# Nanobody design review: a bacterial carrier domain

The most distinctive residue at this site is the serine of an Asp-Ser-Leu motif, where carrier domains typically hold their phosphopantetheine arm. The target is a bacterial carrier domain-containing protein, possibly just one domain of it, and the binder is a 125-residue nanobody. All structures and binding changes here are computed predictions, not measurements.

Target sequence: MGHAGRVRATFLDLVQTSDAAPPPDPFVRDIVDILRRVSRLPIEPTLDSELLADLGFDSLQVLELVGEIEDHFKITVPPNDLARVRTVAQVAAEVRALVATPERRA

Starting nanobody: QVQLVESGGGSVQAGGSLRLSCAASGRTSSIVATAWFRQAPGKERENVAVIVSSNGRTYYAESVKGRFTISRDNAKNTVYLQMNSLKPEDTAVYYCAAMDPDSNGFFFFGMFAYWGQGTQVTVSS

This is the structural model for those sequences.
Amino acid sequence: MGHAGRVRATFLDLVQTSDAAPPPDPFVRDIVDILRRVSRLPIEPTLDSELLADLGFDSLQVLELVGEIEDHFKITVPPNDLARVRTVAQVAAEVRALVATPERRA
Amino acid sequence: QVQLVESGGGSVQAGGSLRLSCAASGRTSSIVATAWFRQAPGKERENVAVIVSSNGRTYYAESVKGRFTISRDNAKNTVYLQMNSLKPEDTAVYYCAAMDPDSNGFFFFGMFAYWGQGTQVTVSS
């Protein structure tokens, strides 16, 4: 067990011991606000919530969500990126990646 | 049920232009979005462009942004893809697809319930 291996295990242990309701990621908070607006019904999204199966979004609402995300975060979302996104956590991860890519900012 | 028929495909030299048409018939009022997809030999089908019926908002694949334009003529129930500055990499079978509210596919292209037969576009260098 090397010095580097112990340090990495300690970091992962601290992350894994966070409680089930950690402080909201700013991207997650903003995305949840957008989800509530697009849904127009009272929903309580969690990171594991699936847009279609859990939150009841239809195909048009997914496109509306993409448009609201583009406008809010000032990014361009390639449609093919949507193929791998099902959950709120996956939406947030995709948005974070796009914001970090200077060519994708609007 | 909705039927989609593509036209306008063909061969063109690099740098040229083509305009594809997608004529819809049947229960066209149920269409909430129309898209173009393409499939090159040995590659997976990929989205090229999308247009939303209600507000006209458009989305483009990065590889075609600035060169291709999707548009709709509501009176003709026809969606177009204007393809400019064509490259050999644009060679593919192009498909029109339509989304309705009842689509529940897991994968993005699975949200498109209706598909045309495809039209070949060949761009020679």
């Amino acid at each position: 067990m090397g010095h580097a291996g112990r340090v990495r295990a300690t970091f992962l242990d601290l992350v894994q011991t966070s409680d089930a309701a950690p402080p909201p990621d700013p991207f997650v908070r903003d995305i949840v606000d957008i989800l509530r607006r697009v849904s127009r019904l009272p929903i309580e999204p969690t990171l594991d919530s699936e847009l279609l199966a859990d939150l009841g979004f239809d195909s048009l609402q997914v496109l509306e969500l993409v448009g609201e995300i583009e406008d809010h975060f000032k990014i361009t979302v390639p449609p093919n990126d949507l193929a791998r996104v099902r959950t709120v956590a996956q939406v947030a991860a995709e948005v974070r990646a796009l914001v970090a890519t200077p060519e994708r900012r609007a | 049920q909705v039927q989609l028929v593509e036209s306008g495909g063909g061969s063109v030299q690099a740098g040229g232009s083509l305009r594809l048409s997608c004529a819809a018939s049947g229960r066209t009022s149920s269409i909430v979005a129309t898209a173009w997809f393409r499939q090159a030999p040995g590659k997976e089908r990929e989205n090229v462009a999308v247009i939303v019926s209600s507000n006209g908002r458009t989305y483009y694949a990065e590889s075609v942004k600035g060169r291709f334009t999707i548009s709709r003529d509501n009176a003709k129930n026809t969606v177009y893809l204007q393809m400019n500055s064509l490259k050999p990499e644009d060679t593919a079978v192009y498909y029109c697809a339509a989304m309705d509210p009842d689509s529940n596919g897991f994968f993005f292209f699975g949200m498109f319930a209706y598909w045309g037969q495809g039209t070949q576009v060949t761009v020679s260098s």

Numbering runs sequentially along each chain, not by an antibody scheme. In the starting model, the binder's CDR2 lies along the target helix running from that serine, Ser59, to Asp71. CDR3 reaches the beginning of this helix and a second one starting at target Pro79. Each variant is made from, and compared with, the best design so far, called the incumbent.

## F108L

In the prediction, F108L appears to compromise binding. Binder Phe108, in CDR3, packs against target Pro79 and Leu82, whereas the leucine variant has no reliable pose. Leucine is also hydrophobic, so the loss may reflect the ring's size and flat shape.

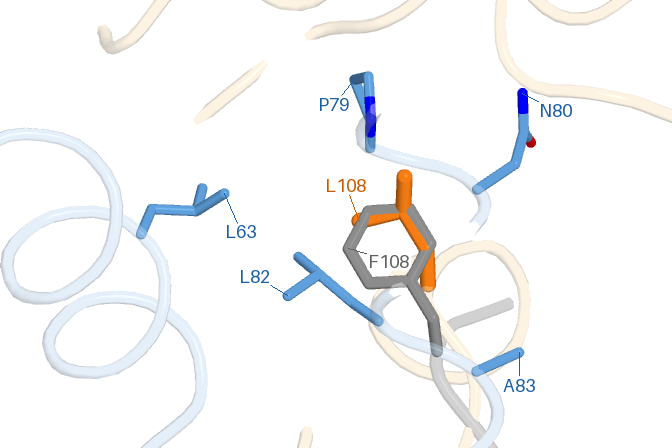
F108L near target Leu63, Pro79 and Leu82, with the old side chain in gray, the new one in orange and target residues in blue. Throughout, dashed lines are the polar contacts of just the one model drawn; the text follows the consensus of the predictions, so the two can differ.

## R57L

The sequence containing R57L is predicted to bind much more loosely. Binder Arg57, in CDR2, lies over target Gly67 and forms salt bridges with Glu70 and Asp71. Leucine cannot pair with these acids, which probably explains why no convincing complex emerges.

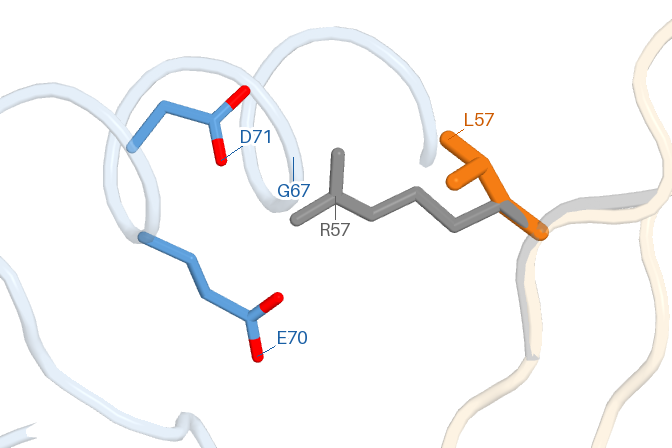
R57L laid onto the earlier design's pose, beside target Gly67, Glu70 and Asp71.

## A33L

Introducing A33L sharply decreases the predicted affinity. Binder Ala33, in CDR1, only grazes target Leu63. That might suggest a gap to fill, but the leucine variant cannot be placed with confidence, so there may be little spare room.

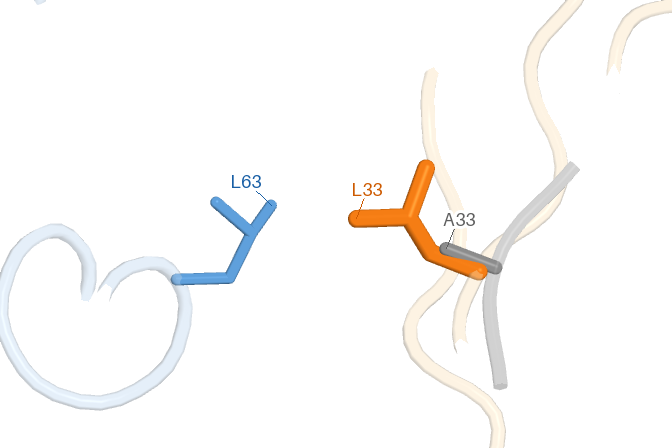
A33L beside target Leu63.

## Y59T

Against the incumbent, Y59T is predicted to be weaker. Binder Tyr59, in CDR2, rests on target Val66, Glu70 and Pro79 and hydrogen-bonds to the backbone of Leu63. With threonine the pose is uncertain. Its short, partly polar side chain probably covers Val66 and Pro79 poorly.

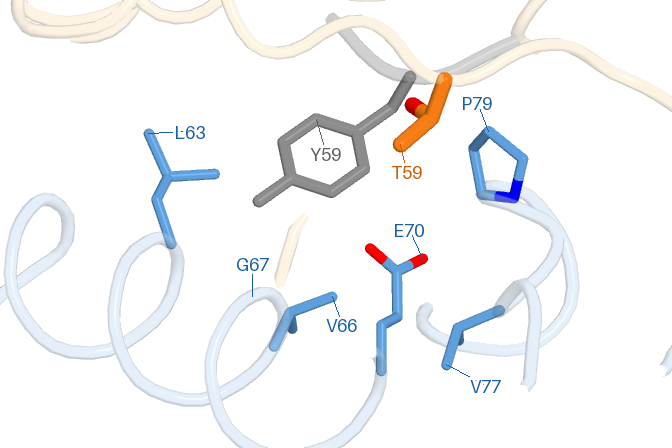
Y59T among target Leu63, Val66, Glu70 and Pro79.

## F106E

As modelled, F106E appears to boost binding, and this variant becomes the incumbent. Binder Phe106, in CDR3, packs against target Arg86. The glutamate makes no lasting contact with the target, so a new salt bridge cannot be credited. Binder Tyr59 also loses its bond to the target's Leu63 backbone, and binder Phe107 leaves target Ala83.

These losses do not explain the gain. However, Phe107 now sits among target Leu51, Leu52, Val62, Leu82 and Val85. A polar neighbor that is comfortable in water may help the loop settle this way.

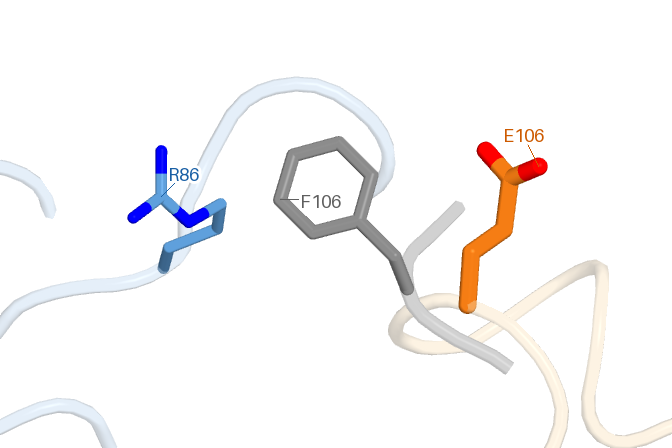
F106E near target Arg86.

## F108Y

The sequence containing F108Y is expected to bind more loosely. In the incumbent, binder Phe108 touches target Leu63, Pro79 and Leu82. Tyrosine keeps Pro79 and Leu82 but loses Leu63. The added hydroxyl may be awkward in these nonpolar surroundings and shift the ring.

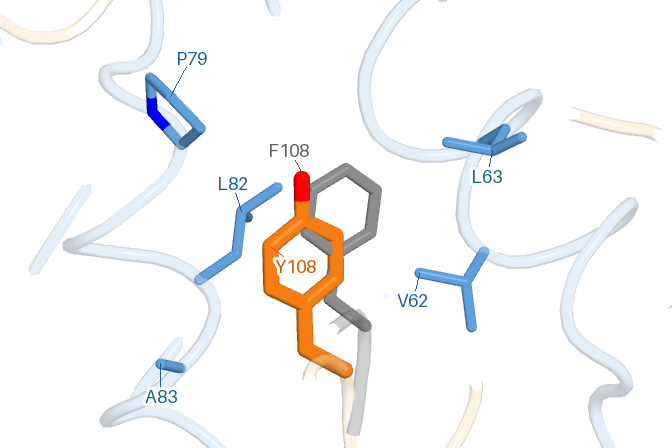
F108Y among target Leu63, Pro79 and Leu82.

## R57E

Introducing R57E greatly lowers the computed affinity. The binder's arginine pairs with target Glu70 and Asp71, and the replacement would bring a negative charge to that acidic patch. Repulsion, on top of the lost salt bridges, is a likely reason no dependable pose is found.

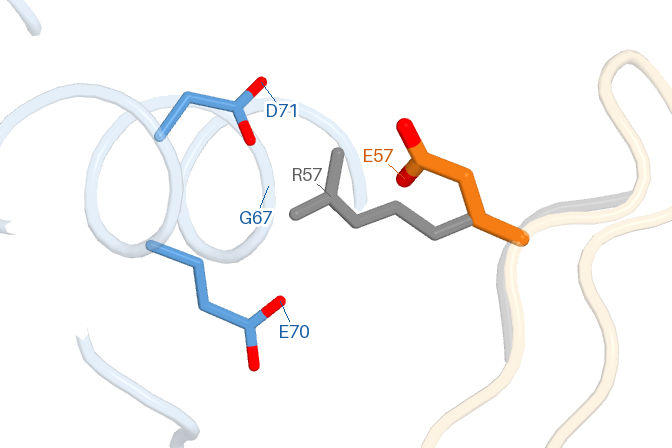
R57E laid onto the earlier design's pose, near target Gly67, Glu70 and Asp71.

## G105F

Compared with the incumbent, G105F is modelled as weaker. Binder Gly105, in CDR3, only brushes target Leu52, and phenylalanine gets no better purchase. Binder Tyr59 regains its bond to the target's Leu63 backbone, and binder Lys65 packs against target Thr76. Meanwhile, binder Phe107 loses target Leu82 and binder Met111 loses target Leu52. The loop may need glycine's flexibility to seat these neighbors.

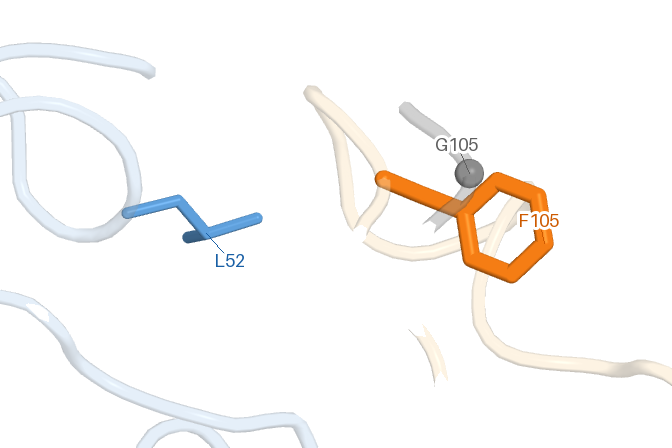
G105F beside target Leu52, with the old binder laid onto the new pose.

## F107L

In the prediction, F107L appears to be roughly neutral, and the incumbent stays. Of the target residues around binder Phe107, leucine keeps Leu52, Val62 and Val85 but lets go of Leu51 and Leu82. Elsewhere, binder Val50 gains contact with target Pro79 as binder Phe109 loses it, and binder Tyr59 bonds to the target's Leu63 backbone. A sizeable aliphatic group seems adequate here, perhaps helped by these adjustments.

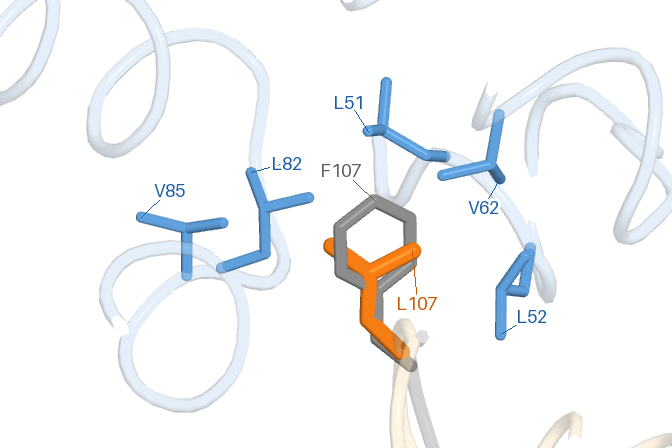
F107L among target Leu51, Leu52, Val62, Leu82 and Val85.

## R57K

The sequence containing R57K is predicted to bind more loosely. Lysine keeps the salt bridges to target Glu70 and Asp71 but not the packing over Gly67. In CDR3, binder Phe108 loses target Leu63 and binder Phe109 loses target Pro79. Charge alone seems insufficient, and arginine's broad, flat guanidinium group may hold the binder in a better position.

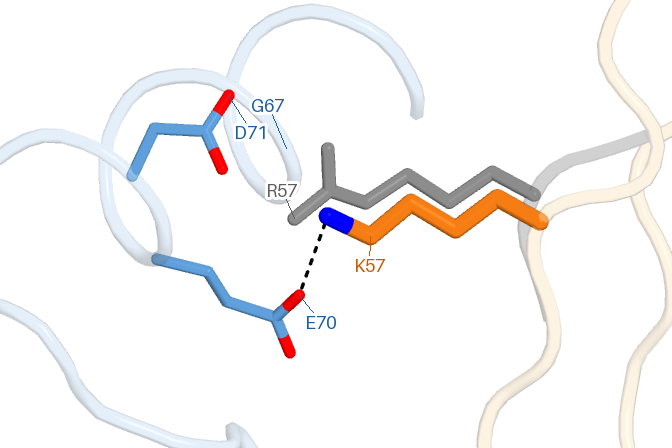
R57K beside target Gly67, Glu70 and Asp71.

## Y59L

Introducing Y59L greatly increases the predicted affinity, so it joins F106E in the incumbent. Before the replacement, binder Tyr59 packs against target Val66, Glu70 and Pro79 and hydrogen-bonds to the backbone of Gly67. Leucine keeps only the nonpolar partners, Val66 and Pro79.

Binder Phe108 loses target Leu63, but binder Val50 now reaches target Pro79. In the framework, binder Tyr60 gains a backbone hydrogen bond to target Arg104, and binder Lys65 bonds to the backbone of target Glu103. Leucine plausibly lets the surfaces fit more closely while retaining hydrophobic coverage that threonine cannot supply.

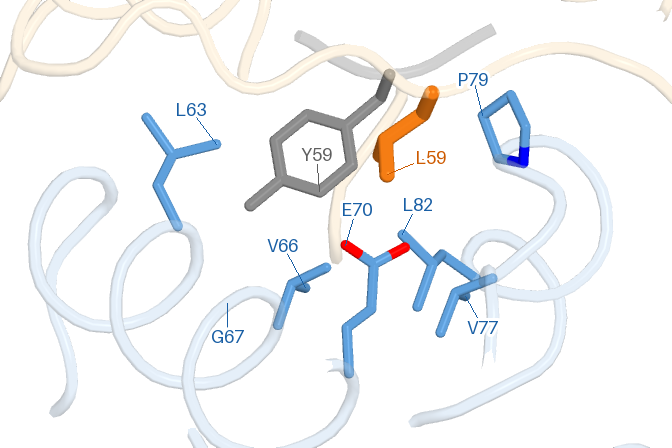
Y59L among target Val66, Gly67, Glu70 and Pro79.

## L59I

Against the new incumbent, L59I is predicted to be far weaker. Isoleucine still touches target Val66 and Pro79, so the difference shows up elsewhere. Binder Val32 loses target Leu63, binder Val50 loses target Pro79, and the bond from binder Tyr60 to target Arg104 disappears. Binder Glu62 and Lys65 gain packing against target Arg104 and Thr76, respectively, apparently without compensating. Like threonine, isoleucine branches right next to the backbone, a shape that may not fit here.

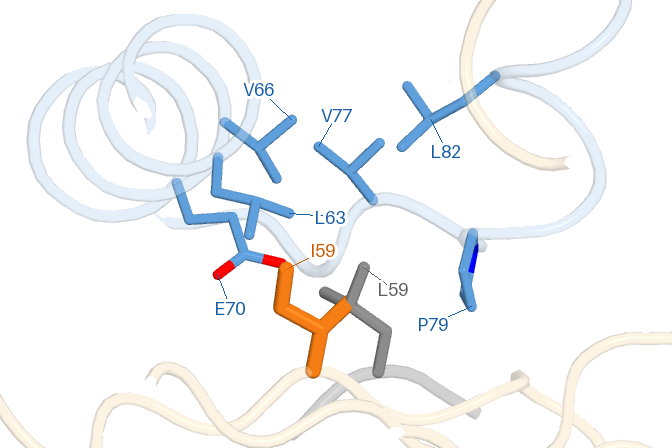
L59I beside target Val66 and Pro79.

## R57T

As modelled, R57T appears to compromise binding severely. Threonine makes no persistent target contact, giving up arginine's hold on target Gly67, Glu70 and Asp71. Binder Lys65 gains target Thr76, but binder Val32 loses target Leu60 and Leu63, and binder Ala33 loses Leu63 too. Arg57 thus seems to help keep CDR1 against the helix.

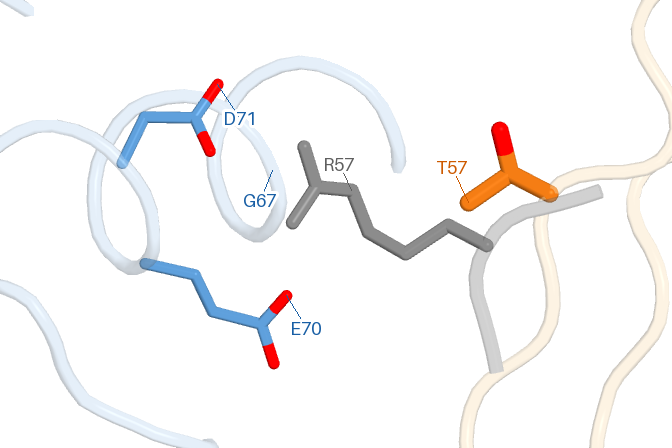
R57T near target Gly67, Glu70 and Asp71.

## F108D

The sequence containing F108D is expected to bind much more loosely. Binder Phe108 now packs against target Val62, Pro79 and Leu82, whereas aspartate merely skims Ala83. Binder Val32 and Ala33 lose target Leu63, and binder Phe107 loses target Val85. A short, charged side chain probably leaves this hydrophobic surface uncovered and unsettles the nearby packing.

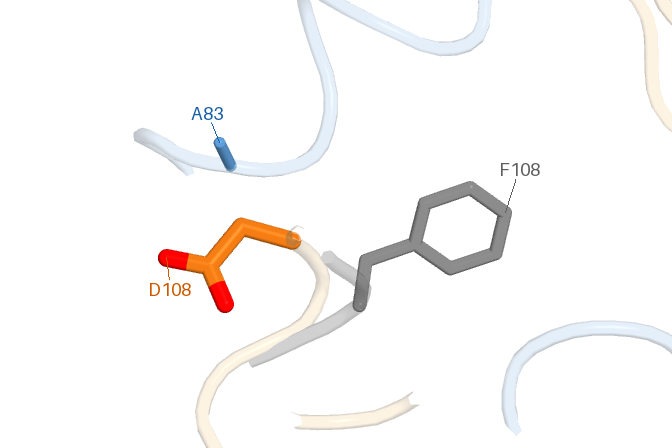
F108D near target Ala83, with the old binder laid onto the new pose.

## R57K again

Introducing R57K into the incumbent, which now has Leu59, sharply decreases the predicted affinity. This time lysine retains both the packing on target Gly67 and the salt bridges to Glu70 and Asp71. Yet binder Val32 and Ala33 lose target Leu63, and binder Val50 loses target Pro79. In both backgrounds, lysine preserves the charge pairing while packing elsewhere suffers, suggesting that arginine's geometry matters.

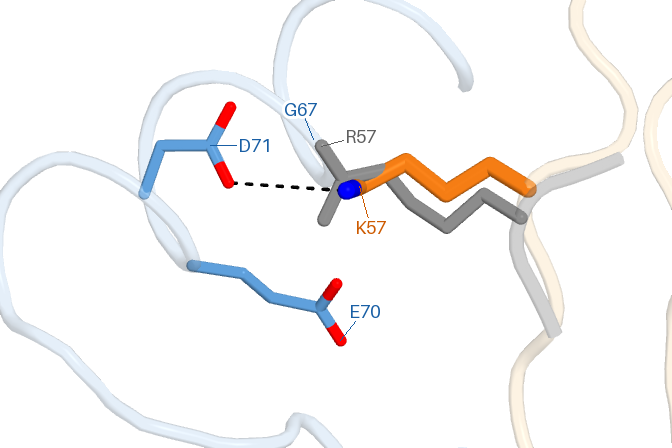
R57K with target Gly67, Glu70 and Asp71.

## A33K

Relative to the incumbent, A33K is computed to be far weaker. Binder Ala33 now packs against target Leu63, and the lysine variant yields no trustworthy pose. Since leucine also fares badly here, crowding is the simplest inference, and burying a charge could add to the cost.

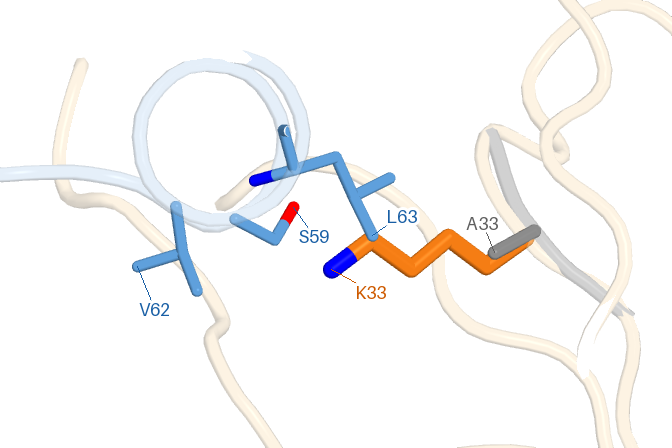
A33K laid onto the earlier design's pose, near target Ser59, Val62 and Leu63.

## F107V

In the prediction, F107V appears to compromise binding. Valine leaves the target pocket of Leu51, Leu52, Val62, Leu82 and Val85 and rests on Arg86 instead. Binder Phe108 gains target Leu63 and binder Met111 gains target Asp58, while binder Met99 loses target Ser59. Valine is probably too short for a pocket that phenylalanine and leucine can both occupy.

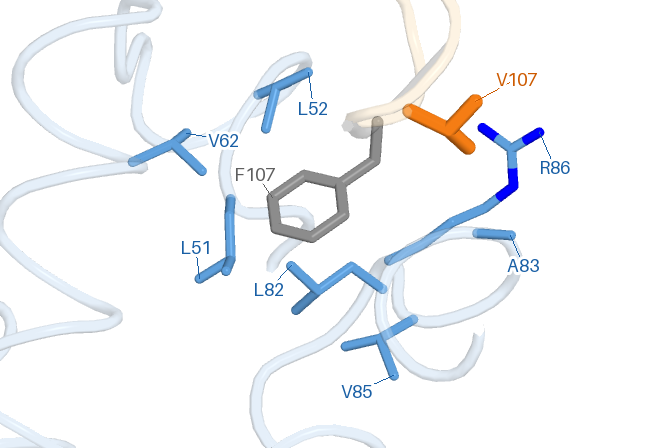
F107V near target Leu52, Val62, Val85 and Arg86.

## The final design

The best design carries F106E and Y59L. It is predicted to bind far better than the starting nanobody, and its interface is modelled with confidence.

Final nanobody: QVQLVESGGGSVQAGGSLRLSCAASGRTSSIVATAWFRQAPGKERENVAVIVSSNGRTLYAESVKGRFTISRDNAKNTVYLQMNSLKPEDTAVYYCAAMDPDSNGEFFFGMFAYWGQGTQVTVSS

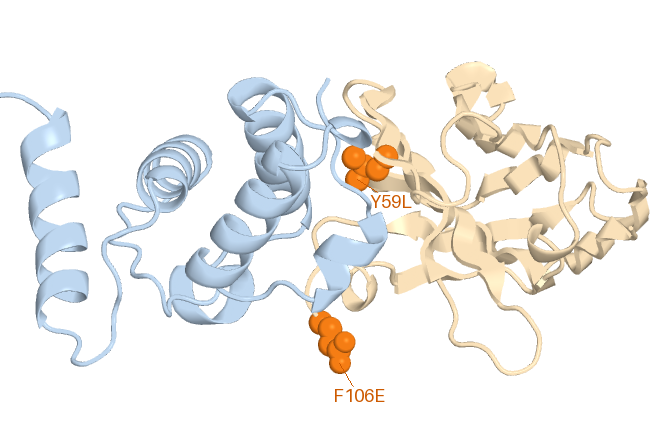
The whole final complex, with the target in pale blue, the binder in pale orange and the side chains changed by Y59L and F106E as orange spheres.

## What this target wants from a binder

The predictions favor an arginine at binder position 57, facing target Glu70 and Asp71. Neutral and acidic replacements fare much worse, and even lysine falls short. Nearby, they favor leucine at binder position 59, over target Val66 and Pro79, ahead of tyrosine and the beta-branched threonine and isoleucine.

On the target's hydrophobic face, the models prefer phenylalanine at binder position 108, against target Val62, Pro79 and Leu82, over leucine, tyrosine or aspartate. At binder position 107, phenylalanine or leucine suits the pocket around target Leu52, Val62 and Val85, while valine seems too small. Glutamate is preferred to phenylalanine at binder position 106, despite having no steady partner.

The predictions argue against adding bulk at binder Ala33, beside target Leu63, or at binder Gly105. They also disfavor replacements that keep their own contacts but loosen the binder's packing on target Leu63 and Pro79, as L59I and R57K do.